Client: The target is a DUF2267 domain-containing protein from Hyphomicrobiales. Where does my 78-residue minibinder sit on it?

Target: MPMPQEYQRASIIYDQILTDLCDELHLATRNQTYTLLQSVLLAFRRRLTAPQVLQFASLLPPIARAIFVKDWDEREYLPDFGSEGDLIEEIKDVRRAHNFADGHAIKGVTHVLRHHMDEAKLDAALAEISDDAVAYWQNEQA

Starting binder: SAEEAAARAEFDRLVNDPELKAKDLPERKLLILSRGVKLGEELAAEPDEDESDEEKEPRLIDFYAFFQMYMGAWLASQ

Predicted complex (target, then binder):
Amino acid sequence: MPMPQEYQRASIIYDQILTDLCDELHLATRNQTYTLLQSVLLAFRRRLTAPQVLQFASLLPPIARAIFVKDWDEREYLPDFGSEGDLIEEIKDVRRAHNFADGHAIKGVTHVLRHHMDEAKLDAALAEISDDAVAYWQNEQA
Amino acid sequence: SAEEAAARAEFDRLVNDPELKAKDLPERKLLILSRGVKLGEELAAEPDEDESDEEKEPRLIDFYAFFQMYMGAWLASQ
């Protein structure tokens, strides 16, 4: 089966995402960047039902999609987003000793990821989920 | 390639897993995808004393790409 173009370029797109995240959030290493990306995606994923997780995963570039669905547990569902402070603490708890998340983590990650996504499809999917989901991915001008 | 063959074999195993067949379809699809990703990471984590993490990453990316490709084809056939 011939591999679709999206998958053929997966490694290139992922390297671009990590480079952009390092620049956006002033991270020093590839591992720090991976951990931050993973933790921001995980906090969002926990607020979604299984159908919503599957639908949202389809909007992500292939490697970010893999990170987004990694270790999914049907019992993790926590629909209440809570405050931004609660979300940042949840994000920091993912491998806390190695996670350099700060108050810019959510906006930094979602800003970078939007550059690699179909924003119209993303915004439509977020609106179908909740106002909190829209806010989680909101750029400053959204 | 070895990554393509591994991804296909694992995908076929998961699609036919009786425990997963008992799940509602959205959960089943997501569990198949999630466990495929976990296997890819386990394969990449297996020690090769001469191989760095940077040398392992391209094979992991290829495994993910093929696995997701087989998942997409399976979904289209449903």

Consultant: Binder helices 3 and 4 cover a largely helical site, with a nonpolar middle, charged edges and a loop carrying target Trp72. All structures and binding effects here are predicted by computation, not measured.

Client: How does a binder mutant with Pro26Thr, Leu33Met and Ser34Gln fare?

Consultant: In helix 3, Pro26 touches target Pro51, Leu33 touches target Val69, and Ser34 hydrogen-bonds to the target backbone at Val69, Asp71 and Trp72. The mutant is far inferior by the score. It has no reliable placement, and no single mutation can be blamed.

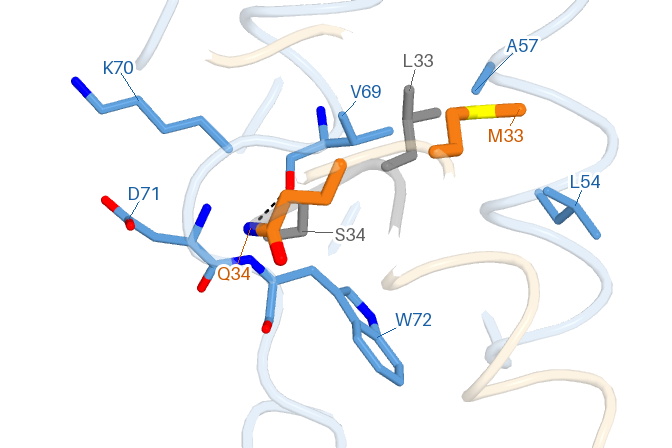
Ser34Gln and Leu33Met near target Val69, Asp71 and Trp72, with old side chains gray, new ones orange and target residues blue. Throughout, dashed lines are the polar contacts of just the one model drawn; the description keeps to bonds found in a majority of the models.

Client: What about Glu27Thr?

Consultant: Glu27, in helix 3, rests against target Ala50. This mutant is superior by the score and becomes the baseline. Thr27 meets target Trp72 instead, and removing a negative charge near target Glu74 may help.

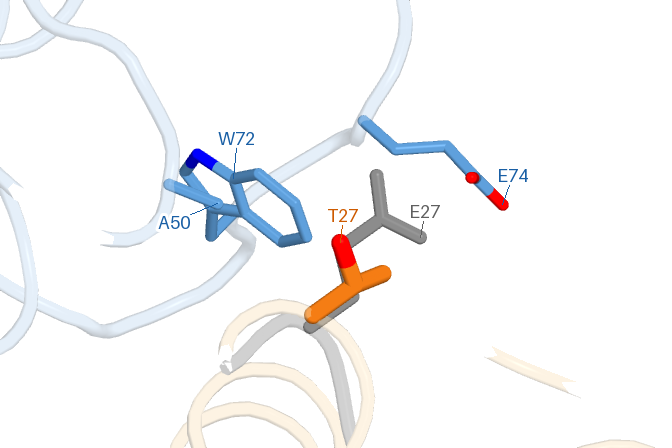
Glu27Thr with target Ala50, Trp72 and Glu74.

Client: And Lys29Ala with Gly72Asp?

Consultant: Lys29 in helix 3 touches target Leu54, while Gly72 in helix 4 has no steady partner. By the score the pair is superior, so both are kept. Ala29 still touches that leucine and Asp72 finds no lasting contact. Replacing glycine and adding alanine may steady the helices.

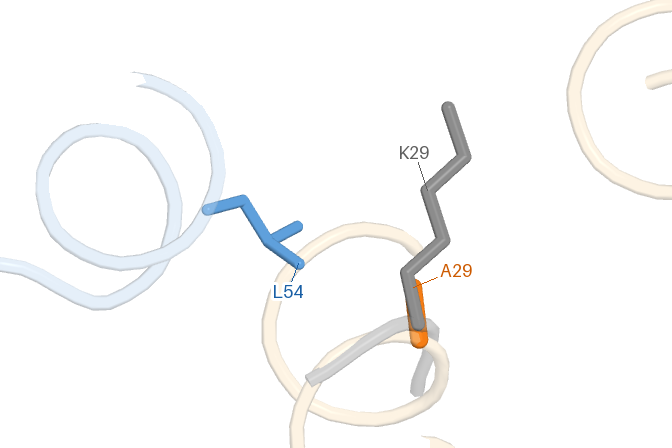
Lys29Ala beside target Leu54.

Client: What do Thr27Phe, Ala65Pro and Phe66Ile do?

Consultant: Thr27 contacts target Trp72 and Glu74. In helix 4, Ala65 contacts target Met3 and Tyr7, and Phe66 grazes target Met1. The result is far inferior by the score. The binder shifts, Pro65 retains only target Tyr7, and Lys38 loses its salt bridge to target Asp71. Proline distorting the helix is one plausible cause.

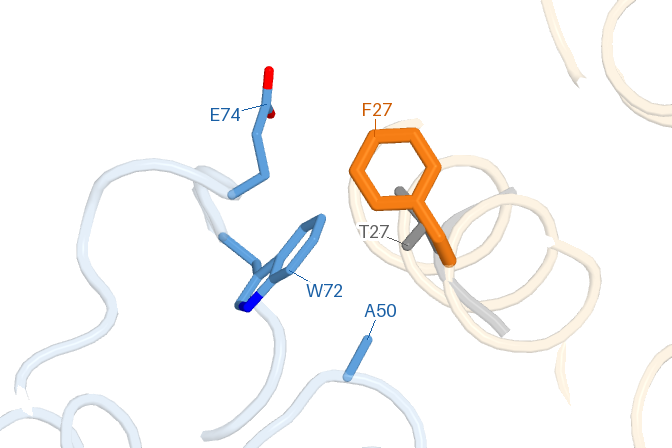
Thr27Phe with target Ala50, Trp72 and Glu74.

Client: How about Glu4Asp, Leu31Lys and Ser34Leu?

Consultant: Glu4 in helix 1 brushes target Met1, Leu31 lies against target Trp72, and Ser34 bonds to that loop's backbone. The score rates this mutant inferior. Lys31 gains a salt bridge to target Glu74, but leucine cannot reproduce serine's hydrogen bonds, which may cost more.

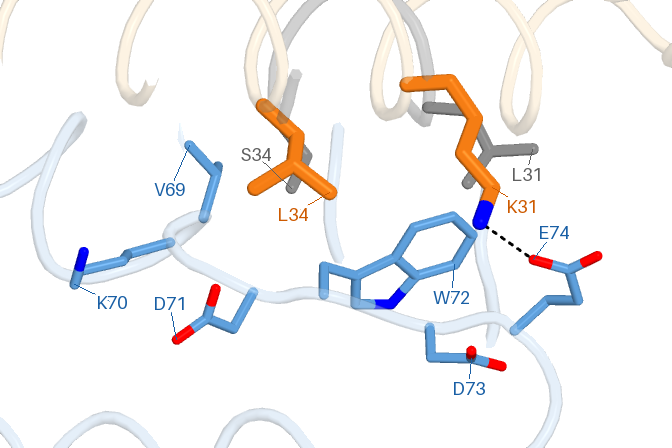
Ser34Leu and Leu31Lys along target Val69 through Glu74.

Client: And Leu30Phe alone?

Consultant: Leu30 nestles among target Ala50, Val53, Leu54, Val69 and Trp72. Phenylalanine is far inferior by the score. No dependable binding arrangement emerges, suggesting that the rigid ring fits this hollow poorly.

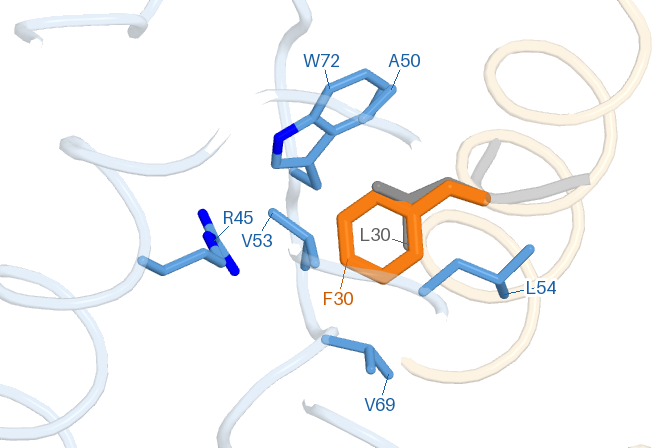
Leu30Phe among target Ala50, Val53, Leu54, Val69 and Trp72.

Client: What happens with Pro26Thr and Asp62Trp?

Consultant: Pro26 touches target Ala50 and Pro51, and Asp62 in helix 4 touches target Met3. Together the mutations are inferior by the score. Both positions keep their partners, though Ala29 leaves target Leu54, so the contacts explain little.

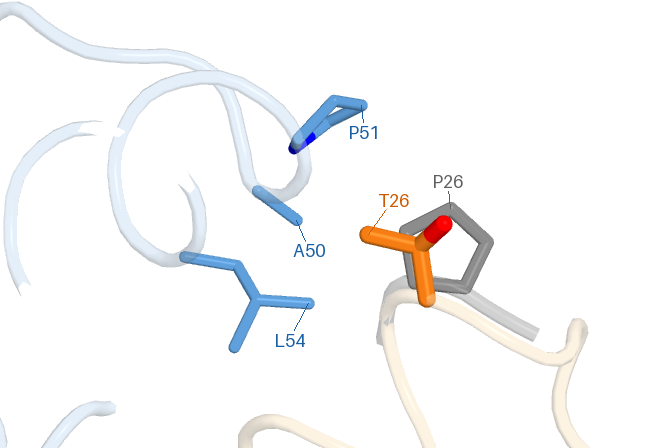
Pro26Thr near target Ala50, Pro51 and Leu54.

Client: And Lys23Asn with Met69Phe?

Consultant: Lys23, in a loop, forms a salt bridge with target Glu74, and Met69 in helix 4 contacts target Met1 and Pro4. This pair is inferior by the score. Phe69 reaches target Met3, Pro4 and Tyr7, but Asn23 loses the bridge, which may be the cost.

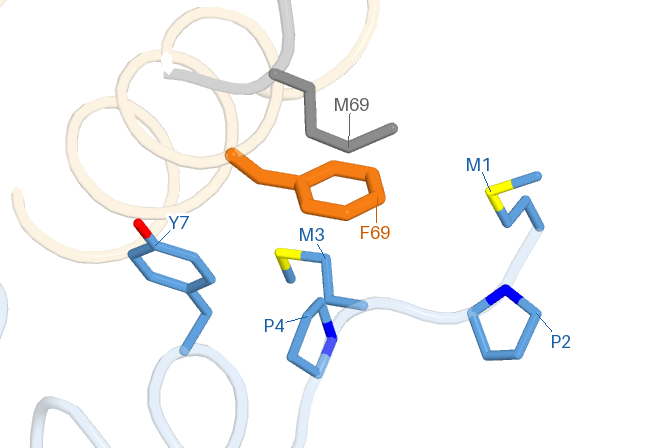
Met69Phe with target Met1, Met3, Pro4 and Tyr7.

Client: What of Ser34Val, Glu57Gln and Tyr64Val?

Consultant: Ser34 bonds to the target loop. In helix 4, Glu57 hydrogen-bonds to target Ser11, and Tyr64 lies against target Tyr7 and Ala66. By the score, the mutant is inferior. Val34 touches target Trp72 without hydrogen bonding, and Gln57 and Val64 hardly reach the target. Any of these losses could matter.

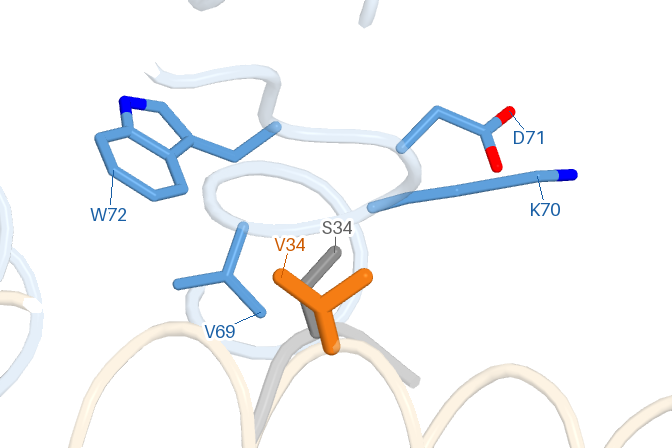
Ser34Val beside target Val69, Asp71 and Trp72.

Client: How does Gln68Ser do?

Consultant: Gln68, in helix 4, leans on target Tyr7. Serine is inferior by the score. It hydrogen-bonds to that tyrosine, but binder Tyr64 loses contact with it. Serine may be too short to fill the space.

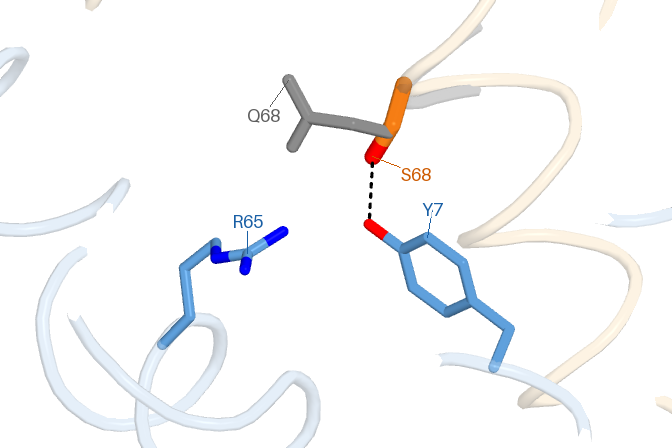
Gln68Ser with target Tyr7 and Arg65.

Client: And Pro58Gln?

Consultant: Pro58, in helix 4, has no steady target contact. The mutant is superior by the score and becomes the baseline. Gln58 has no steady partner here either, so the gain may come from a better-formed helix.

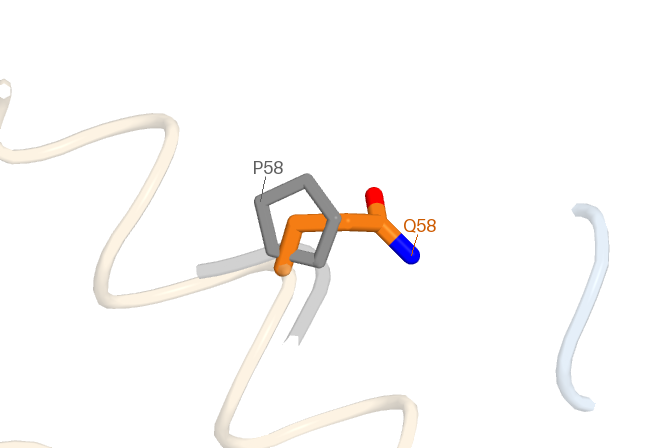
Pro58Gln, with no target residue close enough to draw.

Client: What about Lys23Tyr, Leu30Phe and Leu31Met?

Consultant: Lys23 pairs with target Glu74, Leu30 fills the nonpolar hollow, and Leu31 touches target Trp72. The combination is far inferior by the score. Phe30 and Met31 keep the same partners, while Tyr23 trades the salt bridge for a hydrogen bond. Phe30 is the likeliest cause, given its effect alone.

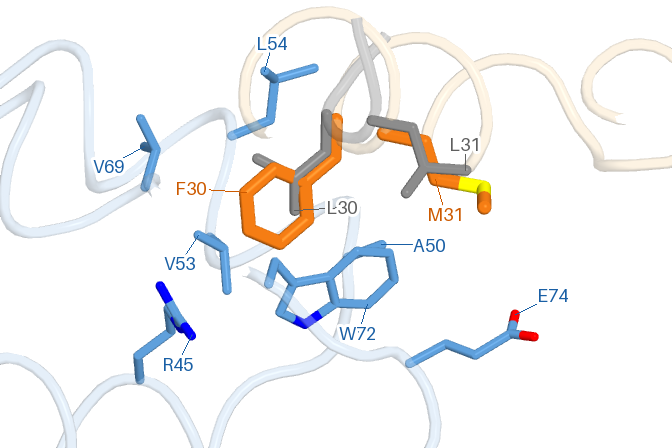
Leu30Phe and Leu31Met near target Ala50, Val53, Val69 and Trp72.

Client: And Tyr64Leu, Ala65Val and Gln68Met?

Consultant: All three old residues touch target Tyr7, with Tyr64 also on target Ala66 and Ala65 on target Met3. This mutant is superior by the score, and all three mutations join the baseline. Leu64 keeps target Ala66, Val65 keeps both partners, and Met68 spans target Tyr7, Pro62 and Arg65. Broader nonpolar packing may explain the shared gain.

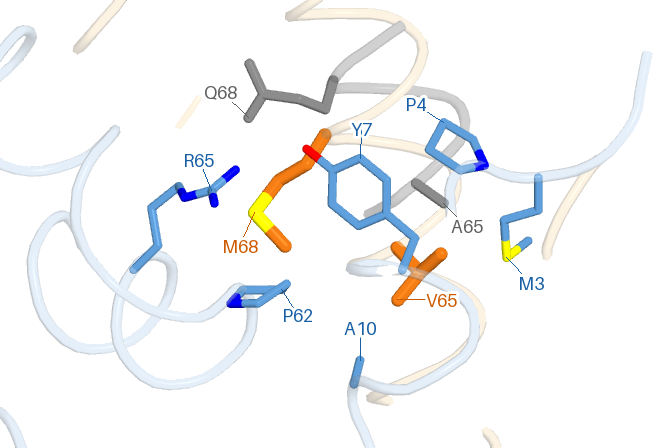
Ala65Val and Gln68Met with target Met3, Tyr7, Pro62 and Arg65.

Client: What does Ser34Lys do?

Consultant: Ser34 now bonds to the backbone of target Asp71 and Trp72. The score is about level, so serine stays. Lys34 lies against both and keeps the bond to target Trp72, suggesting that a longer side chain can be accommodated.

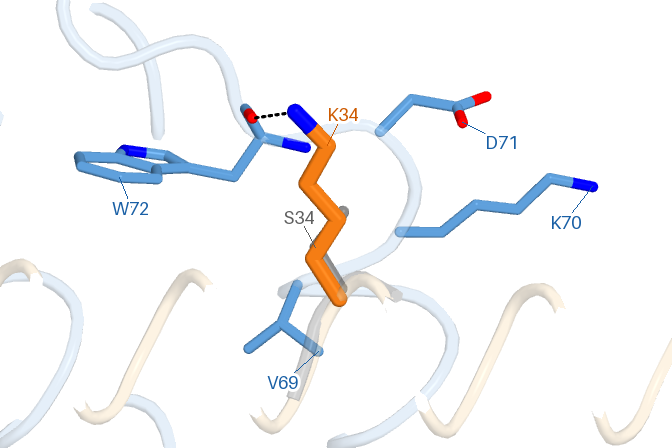
Ser34Lys beside target Asp71 and Trp72.

Client: And Met69Gly?

Consultant: Met69 covers target Met3, Pro4 and Tyr7. The mutant is comparable by the score, and the baseline stands. Gly69 only skims target Tyr7, so the methionine's contacts seem to add little.

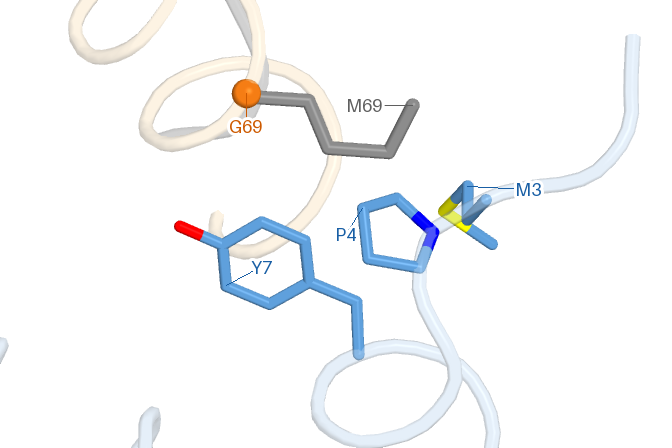
Met69Gly near target Met3, Pro4 and Tyr7.

Client: How about Asp48Asn with Met68Glu?

Consultant: Asp48 is in a loop with no steady target contact, while Met68 touches target Tyr7, Pro62 and Arg65. By the score, the pair is far inferior. Asn48 stays unengaged, and Glu68 gains a salt bridge to target Arg65 but loses target Tyr7. Placing charge in that patch is the likelier problem.

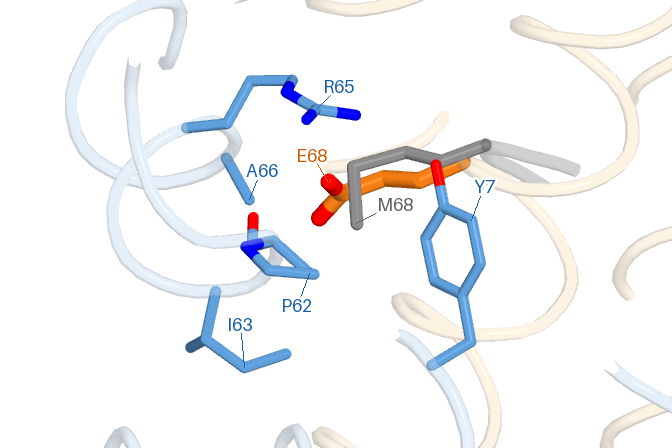
Met68Glu with target Tyr7, Pro62 and Arg65.

Client: And Gln58Leu?

Consultant: In this baseline, Gln58 hydrogen-bonds to target Ser11. The score is essentially unchanged, so glutamine remains. Leu58 merely brushes that serine, which fits the idea that removing proline matters more than the bond.

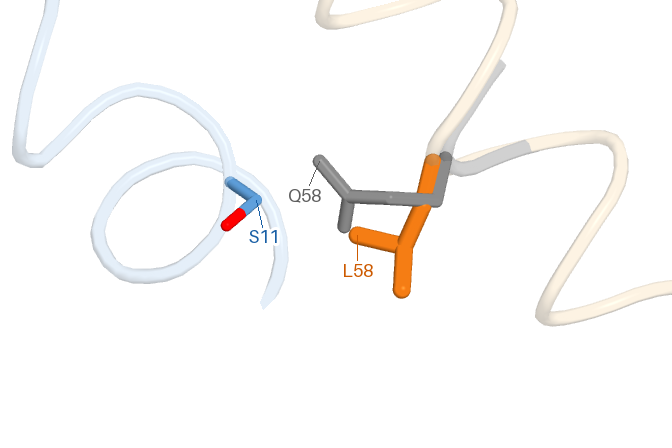
Gln58Leu beside target Ser11.

Client: What about Val65Ala with Met68Ile?

Consultant: Val65 touches target Met3 and Tyr7, and Met68 touches target Tyr7, Pro62 and Arg65. The mutant roughly ties by the score and is not kept. Ala65 retains target Tyr7, and Ile68 retains target Pro62 and Arg65. New contacts, including a salt bridge from binder Asp72 to target Arg65, may offset the losses.

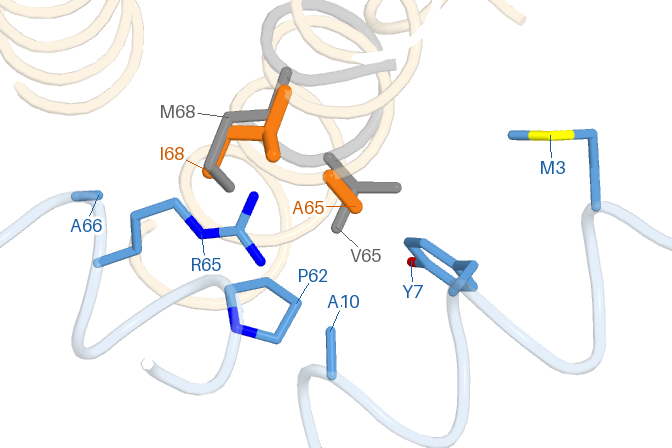
Met68Ile and Val65Ala with target Met3, Tyr7, Pro62 and Arg65.

Client: Which design is best overall?

Consultant: The one carrying Glu27Thr, Lys29Ala, Pro58Gln, Tyr64Leu, Ala65Val, Gln68Met and Gly72Asp. It is far superior to the start by the score, with a confidently predicted interface.

Its sequence: SAEEAAARAEFDRLVNDPELKAKDLPTRALLILSRGVKLGEELAAEPDEDESDEEKEQRLIDFLVFFMMYMDAWLASQ

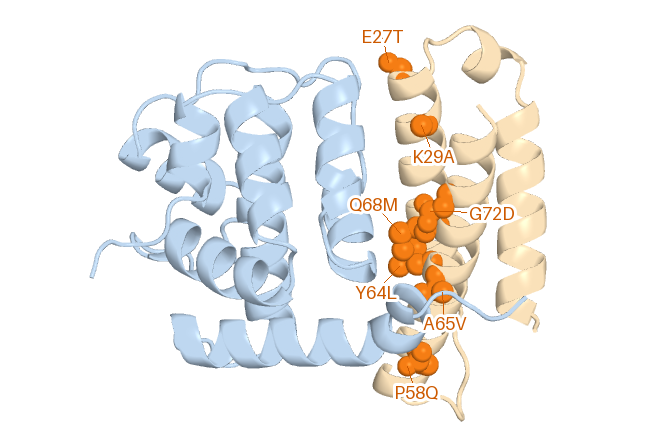
The final complex, with the target pale blue, the binder pale orange and side chains that differ from the start as orange spheres.

Client: So what does this target want from a binder?

Consultant: On helix 3, the predictions favor leucine at 30 in the hollow beside target Trp72, and threonine over glutamate at 27. Position 34 seems to need a hydrogen bond to the target backbone, which serine or lysine supplies. Lys23 pairing with target Glu74 looks worth keeping, though it is never changed alone.

On helix 4, they favor nonpolar side chains at 64, 65 and 68 as a group, against target Met3, Tyr7, Pro62 and Ala66. Position 69 tolerates losing its side chain, and 58 accepts glutamine or leucine.

They disfavor phenylalanine at 30, serine at 68 and proline at 58. Judging from combined mutations, they probably also disfavor proline at 65, glutamate at 68 and purely nonpolar side chains at 34.